# Fitting an antibody to the charged helices of a DUF305 protein

The target, a DUF305 domain-containing protein from Hyphomicrobiales, offers a helical surface where acidic, basic and amide side chains mingle with aliphatic ones. An antibody binding here must replace the water around polar groups with suitable partners while fitting closely against the hydrocarbon between them.

Target sequence: MKKIIAALCISCASIGYSAAQNVNQNIVDKAQGAASAVSQTLSASSTALDKVNESMMKNMSVKMSGNADVDFIKMMLAHHKGAVDMAEVELQYGKDPEARKLAETIISAQQKEITEMQDWLKKHDSQ

Starting antibody Fv, VH and VL: VH: EVQLVESGGGLVQPGGSLRLSCAASGFTQDYPGIHWVRQAPGKGLEWVAYIRSHSDLEYYADSVKGRFTISADTSKNTAYLQMNSLRAEDTAVYYCARGLRKVLPFVGGYWGQGTLVTVSS VL: DIQMTQSPSSLSASVGDRVTITCRASQSIDNYLAWYQQKPGKAPKLLIYSASNLSSGVPSRFSGSRSGTDFTLTISSLQPEDFATYYCQQYYHFPLTFGQGTKVEIK

Backbone model:
């Protein structure tokens, strides 16, 4: 079932060759796309971490206000929320005691900072 | 004061759909995960689903995967459980729960009072 | 999936008794174990998290302990308000799983 999705990824365009060369390049593109799709479906933890990273990057893309303090706090808030979610993914899938303990520490410390940044925004982001 | 209030339960026929809501108030410091946990009449607790709303990380029990969808609207402090293709065995009281900030990652520190879903002909 | 085997399924006790309830996990779950109390018609209430840490507002007569994959909830001197059903829950990995419950009844 997932092989069909990988084949669709192979449809990326190739440029500049005859019909025979285009067929060969399409075959290579399909094979590379299939390998990439298989690699990206290796684990549930990788899927979750990709989701967290995508959301964090989107939320860090704040519209700059020209106020450095406000812009910093908004961007860092988005970063910290992503870091906490990333640490939760580690606690769901991770097995190493040291990495798991680090994740717990990250959550505790950065959740405190999230609260502080949210409180700062309430005081200073009156719009 | 922290509160969670479920709504949307009721009587529905097999194959039908319901959407449950979990409205939260008094939470000012957390971006906690939201759980749904259900309890069939006279039975124990069964975890159903979990969401981390700002990353849309969603986890489901096997018994509901593909039929139920958890979601959240952070602007309304509300989580939802969309239940499709309902079966008699889905009959239960449905609780929403949120974790404690420092008790990680997946412990129900705050609970609503539950909403009854009955799936019957 | 991690199975939680809780025992006993029920017990009868008198006010003042020491009560012990056990859960066994089907694999190592470190200290990711919670205990809940549930009274009829009410939502569960968190008693203990991380195997041994009391939740805020929980009386000190409740305690939790761990030995390997075996977890114990102890009520040192049972009070009238402690007659309820108790559940353990692992939160090491999804799916989260509960023990089947232990009903503590008045003797």
């Amino acid at each position: 079932m997932k092989k069909i999705i990988a084949a669709l990824c192979i449809s990326c365009a190739s440029i500049g060759y005859s019909a025979a060369q285009n067929v060969n390049q399409n075959i290579v593109d399909k094979a590379q796309g299939a390998a990439s799709a298989v690699s990206q479906t290796l684990s549930a933890s990788s899927t979750a971490l990709d989701k967290v990273n995508e959301s964090m990057m989107k939320n860090m893309s704040v519209k700059m206000s020209g106020n450095a303090d406000v812009d910093f706090i908004k961007m860092m808030l988005a970063h910290h929320k992503g870091a906490v979610d990333m640490a939760e993914v580690e606690l769901q899938y991770g097995k190493d005691p040291e990495a798991r303990k680090l994740a717990e520490t990250i959550i505790s410390a950065q959740q405190k900072e999230i609260t502080e940044m949210q409180d700062w925004l309430k005081k200073h982001d009156s719009q | 004061e922290v509160q969670l209030v479920e709504s949307g339960g009721g009587l529905v026929q097999p194959g039908g759909s319901l959407r449950l809501s979990c409205a939260a108030s008094g939470f000012t410091q957390d971006y906690p995960g939201i759980h749904w946990v259900r309890q069939a009449p006279g039975k124990g607790l069964e975890w159903v689903a979990y969401i981390r709303s700002h990353s849309d990380l969603e986890y489901y029990a096997d018994s509901v995967k593909g039929r139920f969808t958890i979601s959240a609207d952070t602007s309304k402090n509300t989580a939802y459980l969309q239940m499709n293709s309902l079966r008699a065995e889905d009959t239960a009281v449905y609780y929403c729960a949120r974790g404690l900030r420092k008790v990680l990652p997946f412990v129900g520190g705050y609970w609503g009072q539950g909403t009854l879903v009955t799936v019957s002909s | 999936d991690i199975q939680m085997t809780q025992s006993p399924s029920s017990l009868s006790a008198s006010v003042g008794d020491r009560v012990t309830i056990t859960c066994r996990a089907s694999q190592s779950i470190d200290n990711y174990l919670a205990w809940y109390q549930q009274k009829p018609g009410k939502a569960p209430k968190l008693l203990i998290y991380s195997a041994s840490n009391l939740s805020s507002g929980v009386p000190s007569r409740f305690s939790g302990s761990r030995s390997g994959t075996d977890f114990t909830l102890t009520i040192s001197s049972l009070q009238p308000e402690d007659f309820a059903t108790y559940y353990c829950q692992q939160y090491y990995h999804f799916p989260l799983t509960f023990g089947q419950g232990t009903k503590v009844e008045i003797k």

Antibody residues are labeled VH or VL and numbered sequentially along each chain; all others belong to the target. Each design is compared with the parent, the best design so far. All structures and binding effects are computed, and none has been tested experimentally.

## VL Tyr32Asn + His93Thr

This pair is predicted to bind worse, and its pose is uncertain. In the parent, VL Tyr32 lies against Arg100 and Glu104 and hydrogen-bonds to the latter, while VL His93 bonds to the backbone of Gln92. Shorter side chains may fall short of these partners, but neither substitution can be blamed individually.

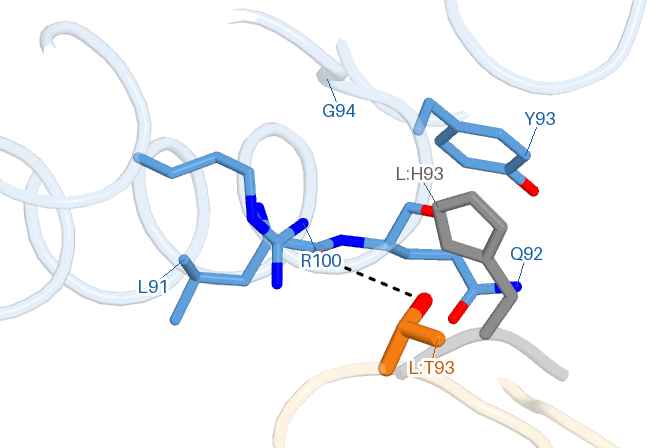
VL His93Thr near target Gln92 and Tyr93, with the old side chain gray, the new one orange and target residues blue. Dashes in these pictures mark polar contacts in a single prediction; the text counts only contacts that most of the models share.

## VH Tyr31Phe

Predicted binding is worse, with no reliable pose. VH Tyr31 only grazes Gln111, so its contacts do not explain the cost of removing its hydroxyl.

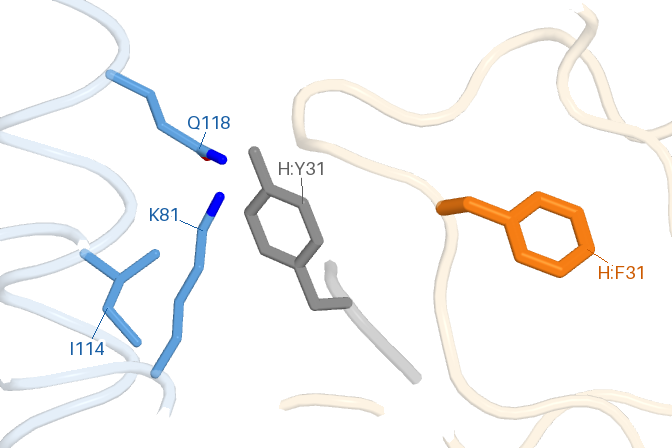
VH Tyr31Phe overlaid on the parent's pose, near Lys81, Ile114 and Gln118.

## VH Tyr31Thr

Threonine is predicted to bind far worse, again without a dependable pose. Since it fares worse than phenylalanine, the ring may matter as well as the hydroxyl, perhaps by shaping the loop.

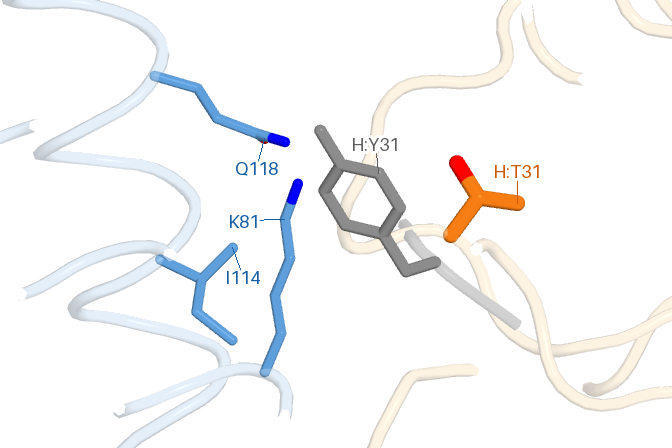
VH Tyr31Thr overlaid on the parent's pose, near Lys81, Ile114 and Gln118.

## VL Tyr32Asp

This design is predicted to bind far worse, and its placement is unresolved. Aspartate removes the ring that rests on Arg100 and Glu104 and replaces a hydrogen-bond donor with a negative charge, which Glu104 may repel.

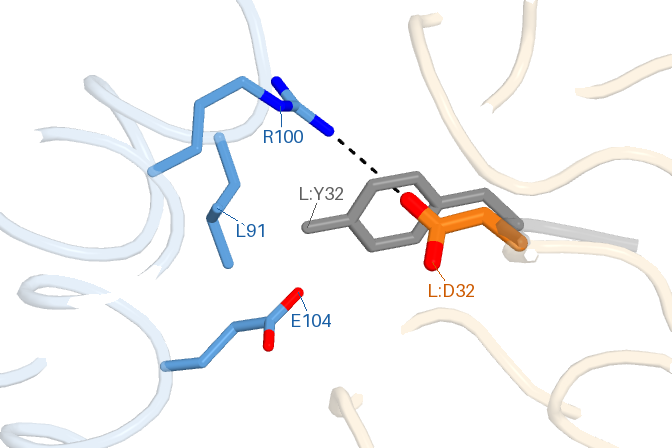
VL Tyr32Asp beside Leu91, Arg100 and Glu104.

## VH Asp30Leu + Arg52His

Together these are predicted to bind far worse, with no trustworthy pose. VH Asp30 has no stable target contact in the parent, whereas VH Arg52 forms salt bridges with Asp85 and Glu88. Histidine may serve those carboxylates poorly, although the leucine could also contribute.

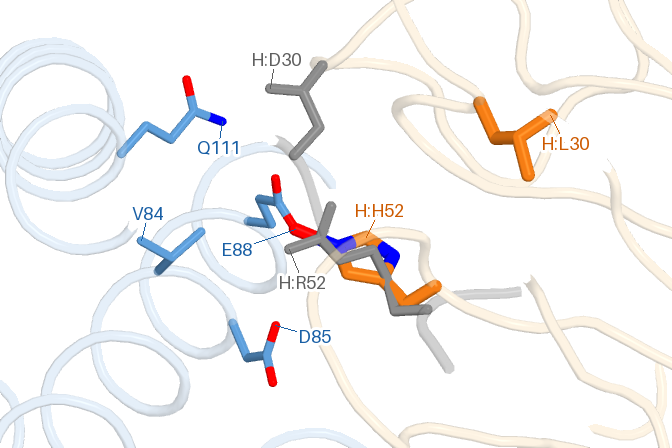
VH Asp30Leu + Arg52His with Asp85, Glu88 and Gln111.

## VH Leu57Tyr + VL Tyr92Phe

The prediction is for much worse binding and an uncertain pose. VH Leu57 nestles against Ala48, Lys51 and Val52, where tyrosine may be too bulky. VL Tyr92, which rests on Arg100, loses its hydroxyl at the same time, so the effects cannot be separated here.

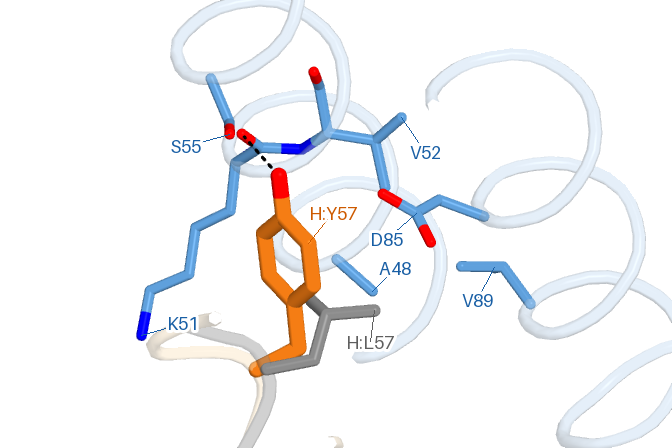
VH Leu57Tyr among Ala48, Lys51, Val52 and Val89.

## VH Leu104His

This design is predicted to bind better and becomes the parent. The leucine touches Ile107, while the histidine settles against Leu91 and Glu104. Its polar ring plausibly suits this border between hydrocarbon and charge. New hydrogen bonds elsewhere, including VH His54 to Asn59 and the VH Asp30 backbone to Gln111, suggest a wider adjustment.

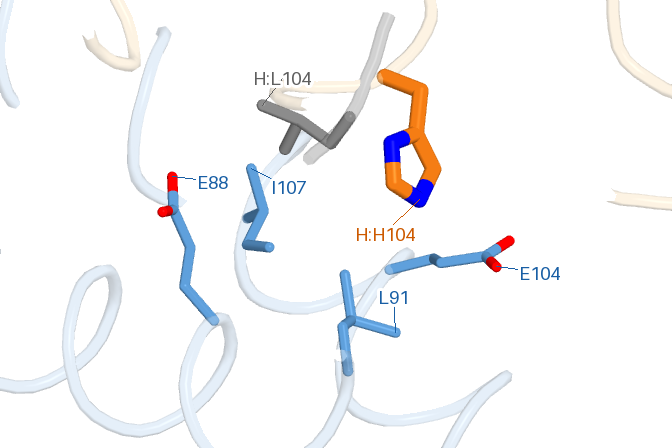
VH Leu104His among Glu88, Leu91, Glu104 and Ile107.

## VH His54Arg + Ser55Met

Far worse binding is predicted, and no clear pose emerges. VH His54 hydrogen-bonds to Asn59 and Asp85, and VH Ser55 fits against Val52 while also bonding to Asp85. Longer side chains could crowd this network, and methionine cannot replace the serine hydroxyl.

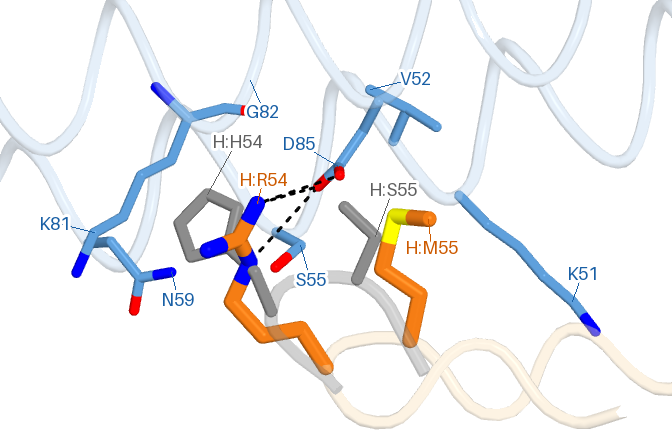
VH His54Arg + Ser55Met near Val52, Asn59, Lys81 and Asp85.

## VL Phe94Thr

Predicted binding is about the same, so the parent stays. Threonine keeps the packing and backbone hydrogen bond to Gln92 and adds a bond through its hydroxyl. Losses elsewhere, including the contact of VH His104 with Glu104, may offset that gain.

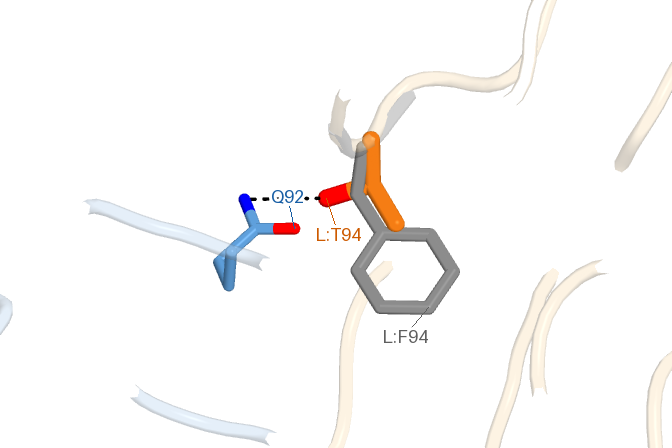
VL Phe94Thr beside Gln92.

## VL Tyr92Phe

On its own, this substitution is predicted to bind better and is carried forward. The ring still lies against Arg100, so the hydroxyl seems dispensable, although a backbone hydrogen bond to that residue disappears. The benefit may be indirect, as VH Tyr31 gains packing with Lys81 and Val84 and a hydrogen bond to Asp85. The result also casts suspicion on VH Leu57Tyr in the earlier pair, though the parent differed.

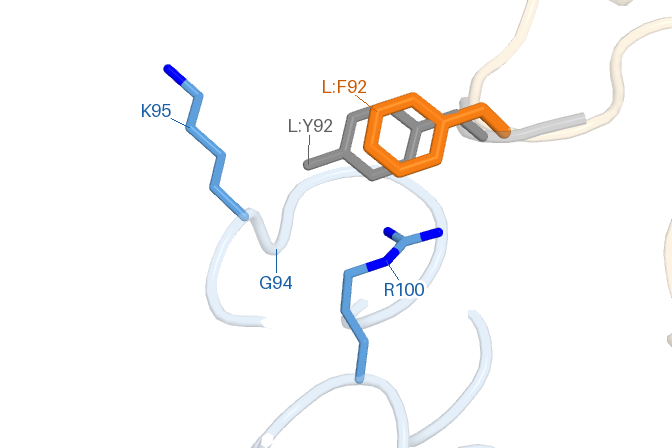
VL Tyr92Phe near Gly94, Lys95 and Arg100.

## VH Tyr59Gly + Phe106Lys

The pair is predicted to bind far worse, leaving the pose in doubt. In the parent, VH Tyr59 covers Gln92 and Tyr93, and VH Phe106 covers Glu88 and Leu91. Lysine might pair with Glu88, but that apparently does not compensate for losing both aromatic surfaces.

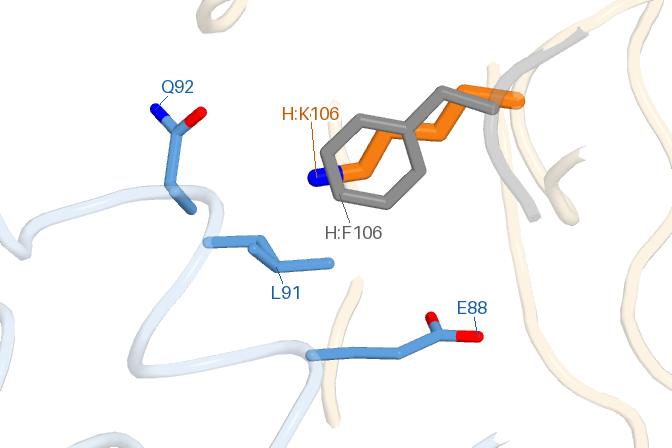
VH Phe106Lys overlaid on the parent's pose, near Glu88, Leu91 and Gln92.

## VL Phe94Thr with VL Phe92 in place

On this parent, threonine is predicted to bind worse. It again adds a hydrogen bond to Gln92, but VH Arg52 loses packing with Asp85, and the VH Asp56 backbone loses its bond to Lys51. A local gain can evidently coincide with a poorer overall fit.

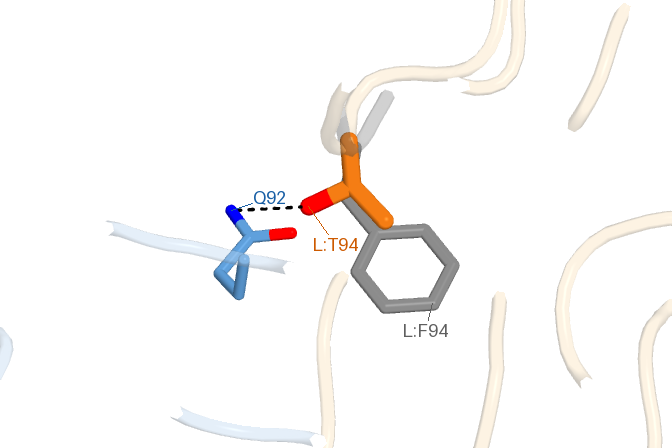
VL Phe94Thr next to Gln92.

## VH Arg52Asn + VL Phe94Thr

This combination is predicted to bind better and becomes the parent. VH Asn52 replaces the salt bridges to Asp85 and Glu88 with hydrogen bonds, while VL Thr94 bonds to Gln92 as before. VH Tyr50 gains packing with Glu88, VH Phe106 with Gln92 and VL Tyr32 with Leu91, although VH Tyr31 lets go of Asp85.

The compact amide may allow a closer fit while still satisfying both acids. Because threonine alone is unfavorable on the same parent, asparagine appears responsible, either by itself or in cooperation with it.

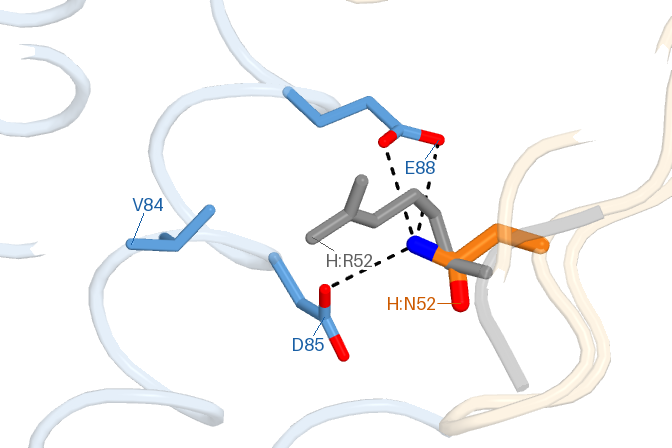
VH Arg52Asn beside Val84, Asp85 and Glu88.

## VH Tyr50Met

Methionine is predicted to bind far worse. VH Tyr50 both packs against Glu88 and hydrogen-bonds to it, whereas methionine makes no lasting target contact. The neighboring VH Asn52 also loses its packing there, suggesting that the tyrosine helps organize the site around this carboxylate.

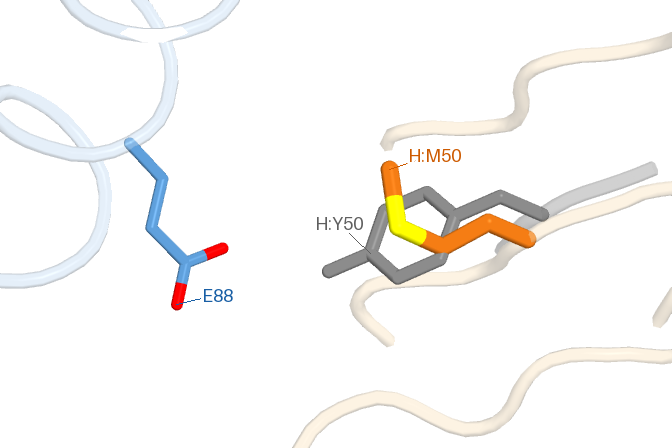
VH Tyr50Met beside Glu88.

## VH Val103Phe

The larger residue is predicted to bind worse. Valine only brushes Ile107, and phenylalanine merely skims Glu104, Ile107 and Ser108. Meanwhile, VH Arg101 loses packing with Gln111 and VH Asp30 with Gln118, so the ring may disturb the loops without finding a pocket.

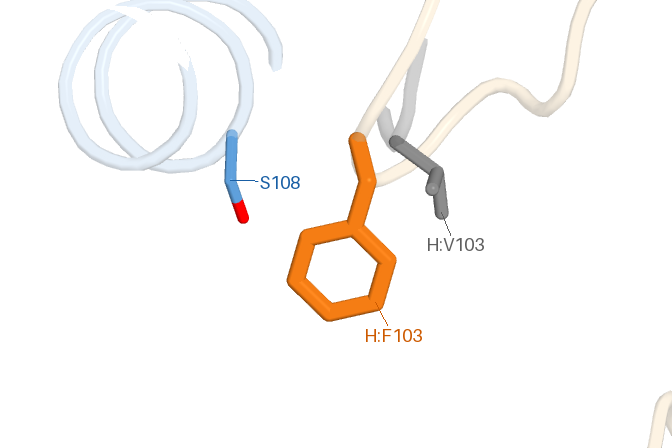
VH Val103Phe near Ser108.

## VH Val103Phe + VL His93Ile

Predicted binding falls much further with both substitutions. VH Phe103 only grazes Glu104, and VL Ile93 trades histidine's packing against Gln92 for glancing contact with Leu91 and Gln92. The same packing with Gln111 and Gln118 is lost.

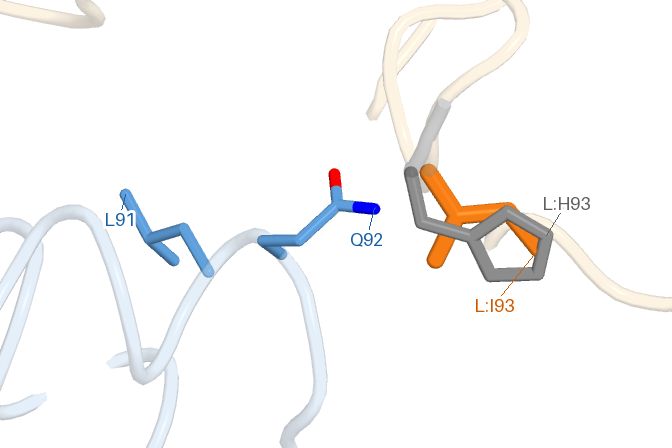
VL His93Ile near Leu91 and Gln92.

## VL His93Ile

Isoleucine alone is also predicted to bind worse, so both members of the preceding pair carry a cost. It again makes only faint contact with Leu91 and Gln92. A flat, polar ring probably suits the glutamine better than a branched hydrocarbon does.

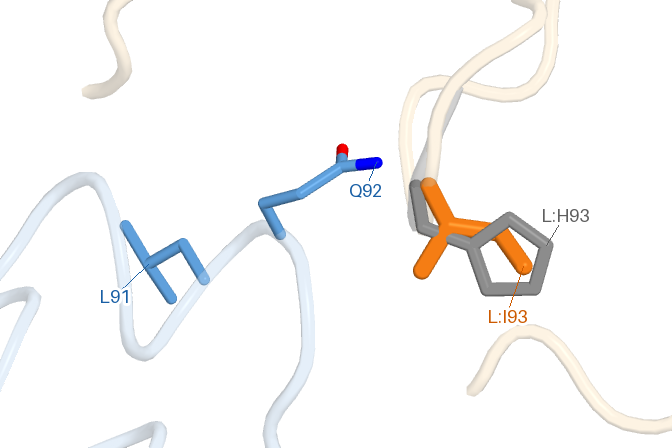
VL His93Ile beside Leu91 and Gln92.

## What the target wants from a binder

The best design carries VH Arg52Asn + Leu104His and VL Tyr92Phe + Phe94Thr. It is predicted to bind far better than the starting antibody, with a confidently modeled interface.

Final sequence: VH: EVQLVESGGGLVQPGGSLRLSCAASGFTQDYPGIHWVRQAPGKGLEWVAYINSHSDLEYYADSVKGRFTISADTSKNTAYLQMNSLRAEDTAVYYCARGLRKVHPFVGGYWGQGTLVTVSS VL: DIQMTQSPSSLSASVGDRVTITCRASQSIDNYLAWYQQKPGKAPKLLIYSASNLSSGVPSRFSGSRSGTDFTLTISSLQPEDFATYYCQQYFHTPLTFGQGTKVEIK

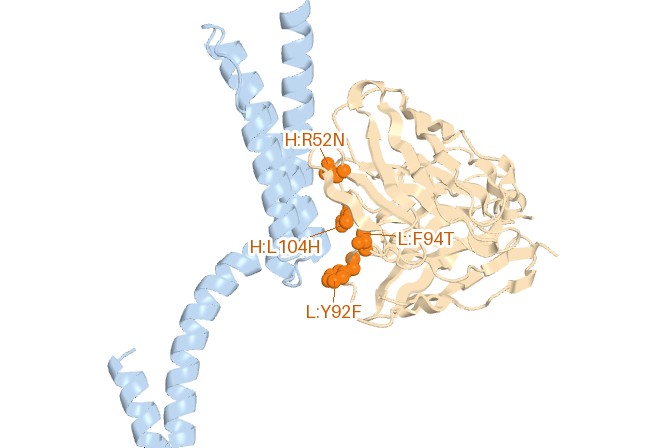
The final complex, with the target pale blue, the antibody pale orange and the substituted side chains as orange spheres.

At Asp85 and Glu88, the predictions favor well-placed hydrogen-bond donors: VH Tyr50, Asn52, His54 and Ser55. A salt bridge to these acids is not required. Beside them, VH Leu57 supplies aliphatic packing against Ala48, Lys51, Val52 and Val89.

Around Leu91 and Gln92, the models favor rings at VH Tyr59, His104 and Phe106 and VL His93, though VH Tyr59 and Phe106 are only varied together. VL Thr94 adds a hydroxyl, but appears in an improved design only alongside VH Asn52. Arg100 is covered by VL Phe92 and Tyr32, whose hydroxyl also reaches Glu104. At the edge, VH Asp30 engages Lys81 and Gln118, and VH Arg101 engages Gln111.

The predictions argue against replacing the tyrosines at VH 31, VH 50 and VL 32, especially with an acid near Glu104. They also disfavor extra bulk at VH 103 and, less certainly, at VH 54, 55 and 57. An added hydrogen bond appears worthwhile only when the surrounding fit survives.